# Fitting nanobody loops to the mixed surface of GarA

This site on the bacterial glycogen accumulation regulator GarA posed a problem of mixed chemistry. Hydrophobic side chains on its strands lay beside loops containing glycines, aspartates and basic residues, so a binder had to cover nonpolar surface while accommodating both kinds of charge.

Target sequence: MAKLKFNTDYMGPEYLLQKRDTFIGRAPDNDITIPDYRIFSTLPLSTQNAKYRTLRHVSRRHAVIQQIGEEYFIIDIGNDGQGSTRGTFVNDERISPGVKHPLKNGDRIRFGDVECLFVEE

Starting nanobody: QVQLQESGGGLVQAGGSLRLSCAASGSVLIGLAVGWYRQAPGKEREFVAGISFRGSTKYADSVKGRFTISRDNDTVYLQMNSLKPEDTAVYYCAAANNLRRILSGSALYWGQGTQVTVSS

The predicted pose of the binder on its target:
Amino acid sequence: MAKLKFNTDYMGPEYLLQKRDTFIGRAPDNDITIPDYRIFSTLPLSTQNAKYRTLRHVSRRHAVIQQIGEEYFIIDIGNDGQGSTRGTFVNDERISPGVKHPLKNGDRIRFGDVECLFVEE
Amino acid sequence: QVQLQESGGGLVQAGGSLRLSCAASGSVLIGLAVGWYRQAPGKEREFVAGISFRGSTKYADSVKGRFTISRDNDTVYLQMNSLKPEDTAVYYCAAANNLRRILSGSALYWGQGTQVTVSS
């Protein structure tokens, strides 16, 4: 079972990848929202305001993680299908918009300025 | 430049079937809502069917039960069964951020159209 692990105060520690398509972004209709609004809303307002600059760089519909068989791929999609404004990065390399990029255990993924770890166990 | 490309149009006898396809170049459709509009000569363009990025569907009353919109990877299909002469039109694919924009006709991208002609 694959999951994304975050180490920030506005996300939960782990999110299981249980769907064929897992949509990620700021809009509330994503499968994983950045920030996780259930957690973010509990933070002090001063903390919420301090995080805004980082969080605004996550597109409303930023990326999708697609499971194909036993393999996982990430696609930078953006709000209009032409890629996110600030990019999706795997191990510090910006991935090309719209192209399936394979994920392997231990890959670091960054949505704009927000980083997580891709884990398969 | 983003372009939507329709395919699958043509001439068919009443009662027949056609399957239209819509794909994009210069963008990906996976996170977008996609819809079909049609326009017959001398008539206003009208909504036919739409599908959200998650697969929820909406249909015009005139096509319910006969047409099915679906998506697979980055392609969207319109299966048209039990075709009638009144289905004759140019069919356009449209893409937008969400299904609500498709329903309102406020799309980001439009295709060039494909002719569907249903003979009696």

Numbering runs sequentially along each chain, without an antibody scheme. All structures were models, and their effects on binding were computed rather than measured. Each candidate carried mutations in the binder and was compared with the reference, the best design up to that point.

## G26S + S52N + F53R

The predicted effect was positive, and this candidate became the reference. In CDR2, Phe53 had packed against the target's Phe23, Asp29 and Arg61. Arg53 still lay against Phe23 and Arg61, but formed a salt bridge with Asp29 and a hydrogen bond to neighbouring Asn30, plausibly outweighing the like charge of Arg61.

Binder Asn52 made no lasting contact. In CDR1, Ser26 settled against target Gly98, while Ser27 gained a backbone hydrogen bond to that glycine. Either loop could have contributed.

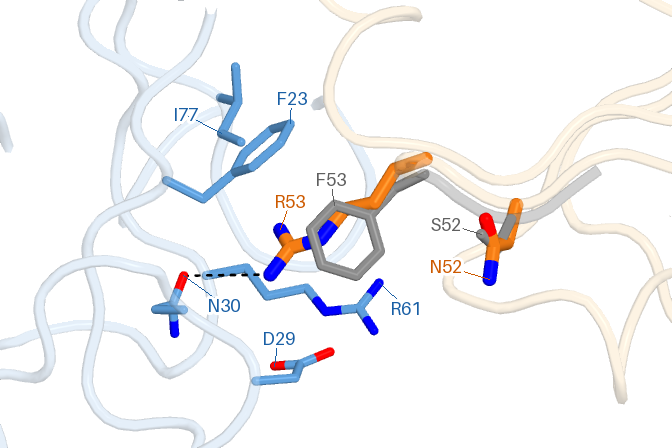
F53R and S52N near target Phe23, Asp29, Asn30 and Arg61, with old side chains gray, new ones orange and target residues blue. Each close-up shows one of several predicted models, with close polar atoms joined by dashes; the text goes by what most predictions agree on, which may be fewer bonds.

## L32R + G55S + L108D

This combination had a strongly negative predicted effect. Leu32 in CDR1 and Leu108 in CDR3 had both rested on target Asp80. Arg32 instead hydrogen-bonded to the target's Asn79 backbone and approached its Arg61, probably at an electrostatic cost. Binder Asp108 and Ser55 made no persistent contacts, and CDR1 lost its backbone bond to target Gly98.

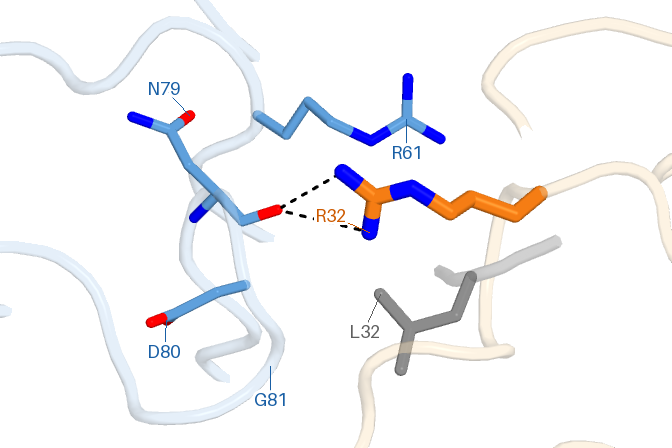
L32R beside target Arg61, Asn79, Asp80 and Gly81.

## S27L + Y109R

Here the predicted effect was positive, and both mutations were kept. Leu27 preserved serine's backbone bond to target Gly98 and packed against Ile75, Gly98 and Lys100, where a larger aliphatic group presumably suited the nonpolar surface.

In CDR3, Arg109 gave up tyrosine's hydrogen bonds to the target's Asp80 backbone and Gln82, while binder Asn97 gained bonds to Asp80. The two mutations' contributions could not be separated.

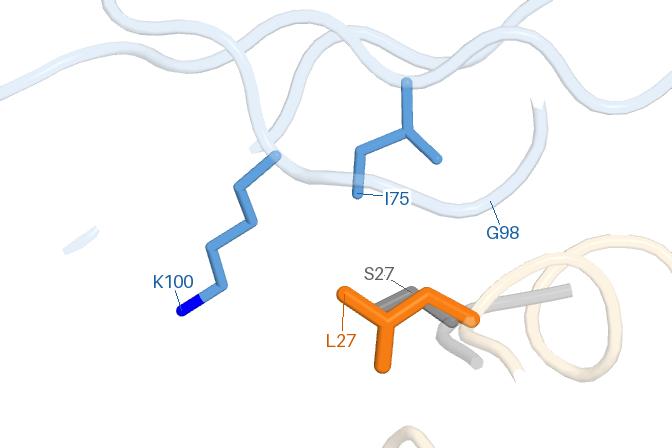
S27L among target Ile75, Gly98 and Lys100.

## I30Y + N98W

A large negative effect was predicted for this pair. Ile30 in CDR1 had covered target Phe23 and Val64. Tyr30 left Phe23, packed on Val64 and Ile75, and hydrogen-bonded to Asp21 and Gln66. In CDR3, Trp98 leaned on target Arg61, which asparagine had only grazed. These added contacts did not explain the result, although two bulky rings may have been hard to accommodate.

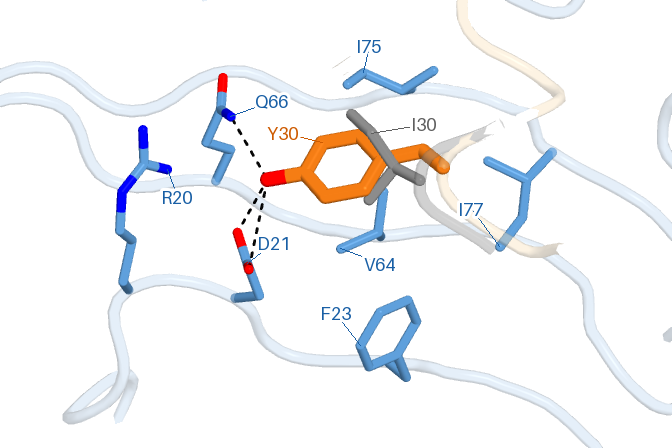
I30Y near target Asp21, Phe23, Val64, Gln66 and Ile75.

## A33T + L103R + S106G

The predicted effect was negative. None of these positions, one in CDR1 and two in CDR3, touched the target consistently before or after mutation. Elsewhere, binder Ile30 lost target Val64 and binder Arg54 lost target Phe23, suggesting an indirect influence on how the loops sat.

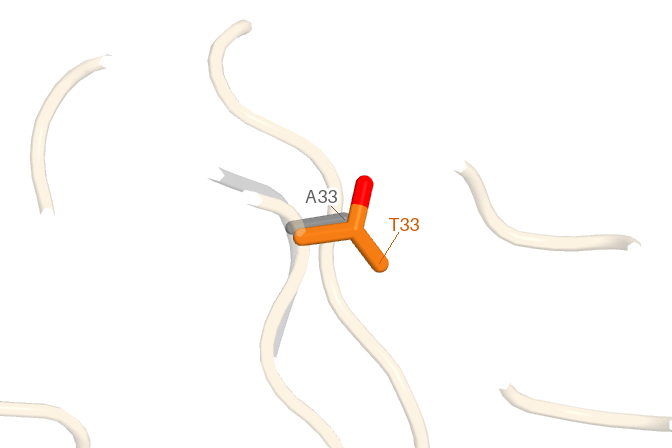
A33T, with no target residue near enough to draw.

## A33T + L103R + L108A

This set produced a positive predicted effect and became the reference. Again, the mutated residues had no stable target contacts, Leu108 having already left the interface. Binder Ala107 now packed on target Asp80, binder Val28 on target Pro97, and binder Arg53 on target Arg61.

The preceding candidate shared two of these mutations, so the difference lay in shortening Leu108, retaining Ser106, or both. A change in CDR3 conformation was a plausible cause.

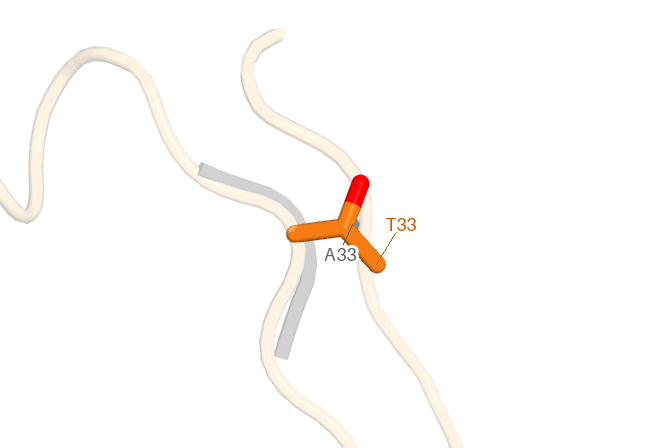
A33T, shown without target residues because none lies close by.

## V28N + R54Y + N97T

The prediction was for a strongly negative effect. Asn28 traded valine's packing on target Gly81 and Pro97 for a hydrogen bond to the Gly98 backbone, and binder Leu27 lost its own bond there. Tyr54 retained contact with target Phe23 and the Asp29 backbone, but could not reproduce arginine's salt bridge to Asp31.

Thr97 kept only packing on target Arg61, abandoning asparagine's hydrogen bonds to Arg61 and Asp80. All three loops had thus lost interactions that could have mattered.

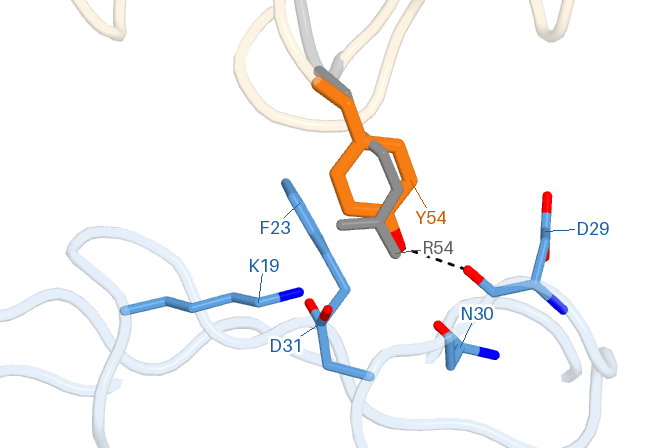
R54Y near target Lys19, Phe23, Asp29 and Asp31.

## L27S + V28Q + I30L

Together these CDR1 mutations had a negative predicted effect. Ser27 kept the backbone bond to target Gly98 but no longer packed against it. Gln28 reached further than valine, adding target Ile77, Gly98 and a hydrogen bond to the Gly81 backbone. Leu30, however, only brushed target Phe23 and lost Val64, hinting that side-chain shape mattered there as well as hydrophobicity.

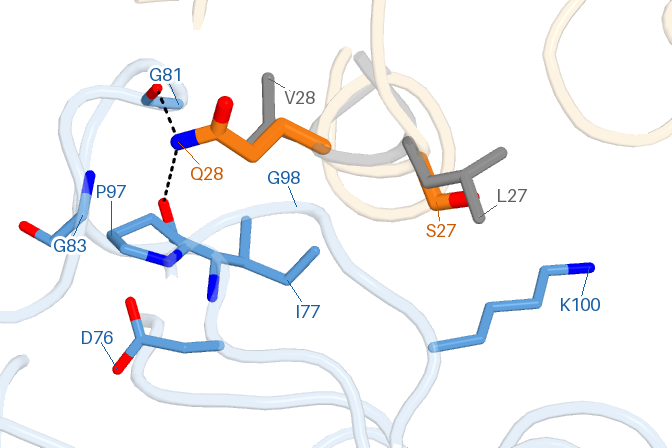
V28Q and L27S beside target Ile77, Gly81, Pro97, Gly98 and Lys100.

## S26P + V28G + R101H

The predicted effect was negative by a wide margin. Pro26 lost serine's marginal contacts, Gly28 lost valine's packing on target Gly81 and Pro97, and binder Leu27 lost its backbone bond to target Gly98. Proline restricts a backbone and glycine loosens it, so either could have disturbed CDR1. In CDR3, His101 offered target Asp80 a hydrogen bond in place of arginine's salt bridge.

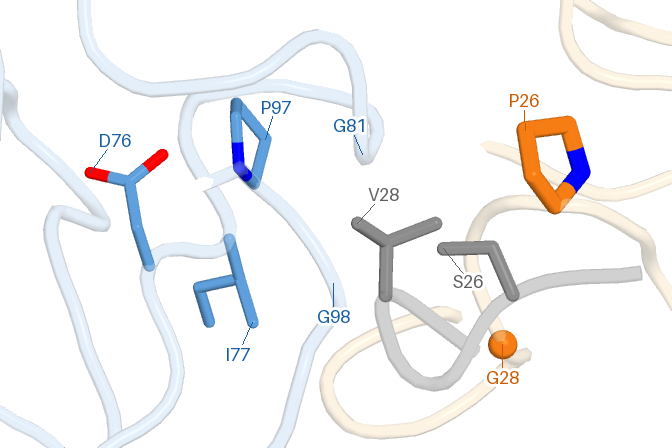
V28G and S26P near target Gly81, Pro97 and Gly98.

## L27F + R53N + N97D

For this candidate, the predicted effect was strongly negative. Phe27 reproduced leucine's contacts, but Asn53 retained only target Phe23, losing the bonds to Asp29 and Asn30. Asp97 gained a salt bridge to target Arg61 while placing its negative charge near Asp80. That repulsion and the lost CDR2 bonds may have outweighed the new ion pair.

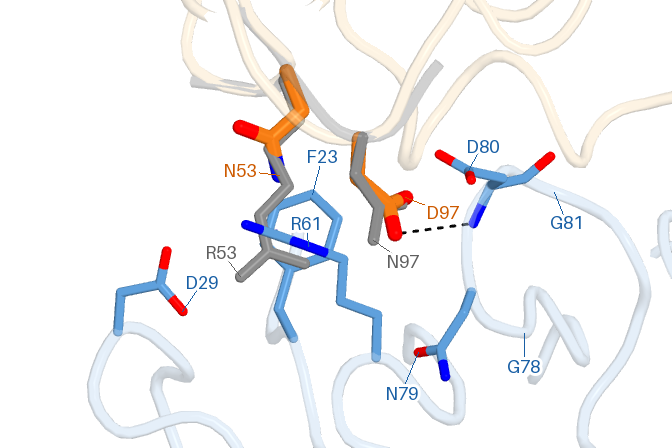
N97D and R53N near target Phe23, Asp29, Arg61, Asn79 and Asp80.

## S26T + L27T + R54I

These mutations gave a large negative predicted effect. Thr26 packed on target Gly98 and Thr27 hydrogen-bonded to its backbone, but leucine's contact with target Ile75 disappeared. Ile54 scarcely reached target Phe23 and, lacking a polar side chain, lost arginine's bonds to Asp29 and Asp31. Binder Ile30 also shifted off Phe23.

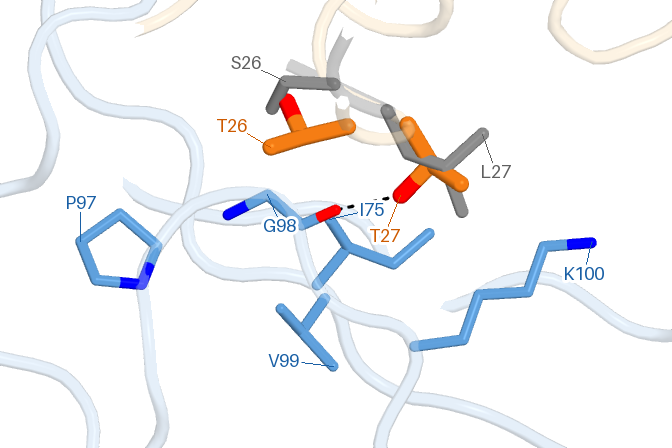
L27T and S26T beside target Ile75, Pro97, Gly98 and Lys100.

## R54D + R100E + R109Y

Replacing these three arginines had a strongly negative predicted effect. Asp54 lost all steady contact, as might be expected of a carboxylate facing the target's Asp29 and Asp31. In CDR3, position 100 stayed off the interface, while Tyr109 recovered its hydrogen bond to the target's Asp80 backbone. Position 54 was the likeliest culprit, though overall charge also changed considerably.

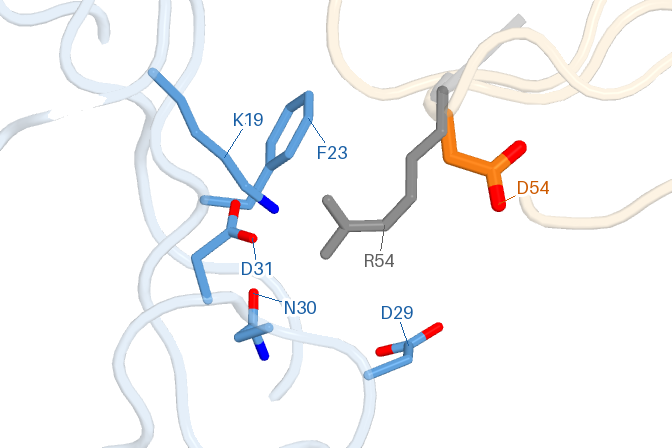
R54D near target Lys19, Phe23, Asp29 and Asp31.

## L32I + A96V

The effect predicted for this pair was strongly negative. Ile32 packed on target Asp80 and Gly81 as leucine had, and Val96, at the base of CDR3, lost only a glancing contact with Asp80. Yet binder Leu27 left target Ile75 and Gly98 for Gly81. Branching close to the backbone at either mutated position may have displaced CDR1.

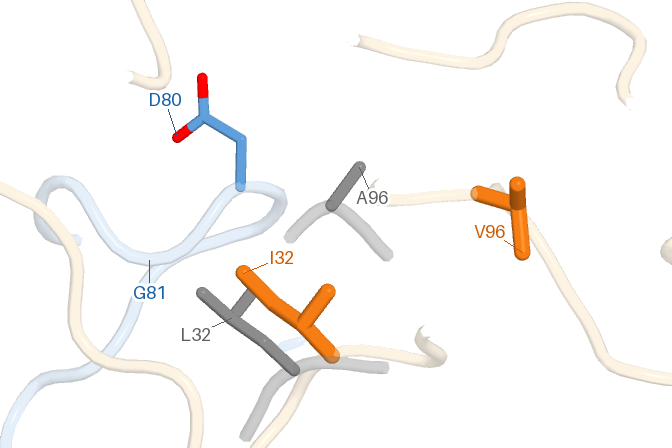
L32I and A96V beside target Asp80 and Gly81.

## S26L + L32S

A strongly negative effect was predicted, and the model could not place this binder reliably. Ser26 had only skimmed target Pro97 and Gly98, whereas Leu32 had packed on Asp80 and Gly81. Shrinking that leucine may have removed support for CDR1, but the new contacts could not be interpreted.

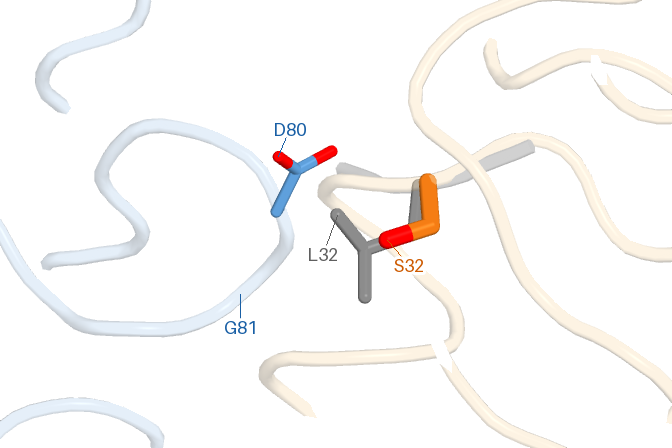
L32S near target Asp80 and Gly81.

## L27S + R53F + R54D

The predicted effect proved strongly negative. Ser27 held its backbone bond to target Gly98 but packed only on Ile75. Phe53 covered target Phe23, Asp29 and Arg61 without arginine's polar bonds, and Asp54 again made no stable contact. Both CDR2 salt bridges were gone, probably a substantial cost, and binder Ile30 lost target Phe23 and Val64.

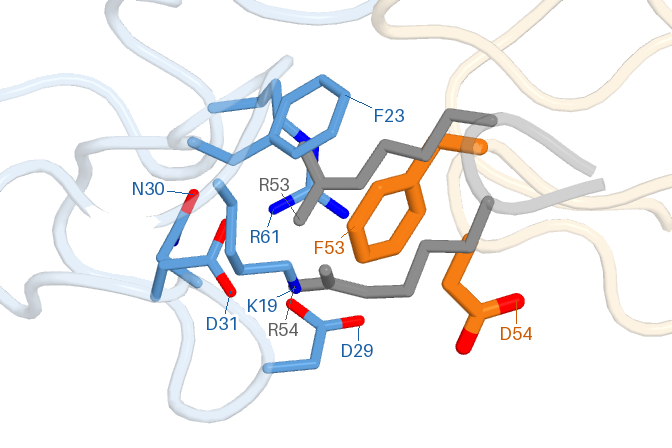
R53F and R54D near target Phe23, Asp29, Asn30, Asp31 and Arg61.

## The resulting design

The best design was the candidate that added A33T + L103R + L108A to the earlier G26S + S52N + F53R and S27L + Y109R. Its predicted effect relative to the start was strongly positive, and its interface was modelled with confidence.

Final sequence: QVQLQESGGGLVQAGGSLRLSCAASSLVLIGLTVGWYRQAPGKEREFVAGINRRGSTKYADSVKGRFTISRDNDTVYLQMNSLKPEDTAVYYCAAANNLRRIRSGSAARWGQGTQVTVSS

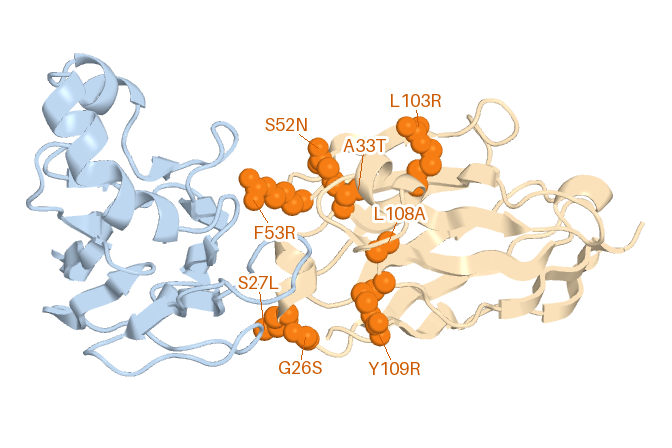
The whole final complex, with the target pale blue, the binder pale orange and side chains differing from the start as orange spheres.

## What GarA wanted from a binder

The predictions favored aliphatic side chains of particular shapes in CDR1. Binder Leu27 covered target Ile75 and Lys100 while bonding to the Gly98 backbone. Val28 met target Gly81 and Pro97, Ile30 met target Phe23 and Val64, and Leu32 met target Asp80 and Gly81.

The target's acidic loops favored positive partners: binder Arg53 for Asp29, Arg54 for Asp31 and Arg101 for Asp80. Between the target's Arg61 and Asp80, the binder's neutral Asn97 could hydrogen-bond to both. Small Ala107 also packed on that aspartate, and framework Asn73 bonded to target Gln66.

The predictions argued against removing those arginines, placing acids at binder positions 54 or 97, replacing Val28, Ile30 or Leu32 even with close relatives where tried, and pulling CDR1 away from target Gly98. Because mutations always came in groups, these remained inferences about individual positions, and extra contacts alone did not signal better predicted binding.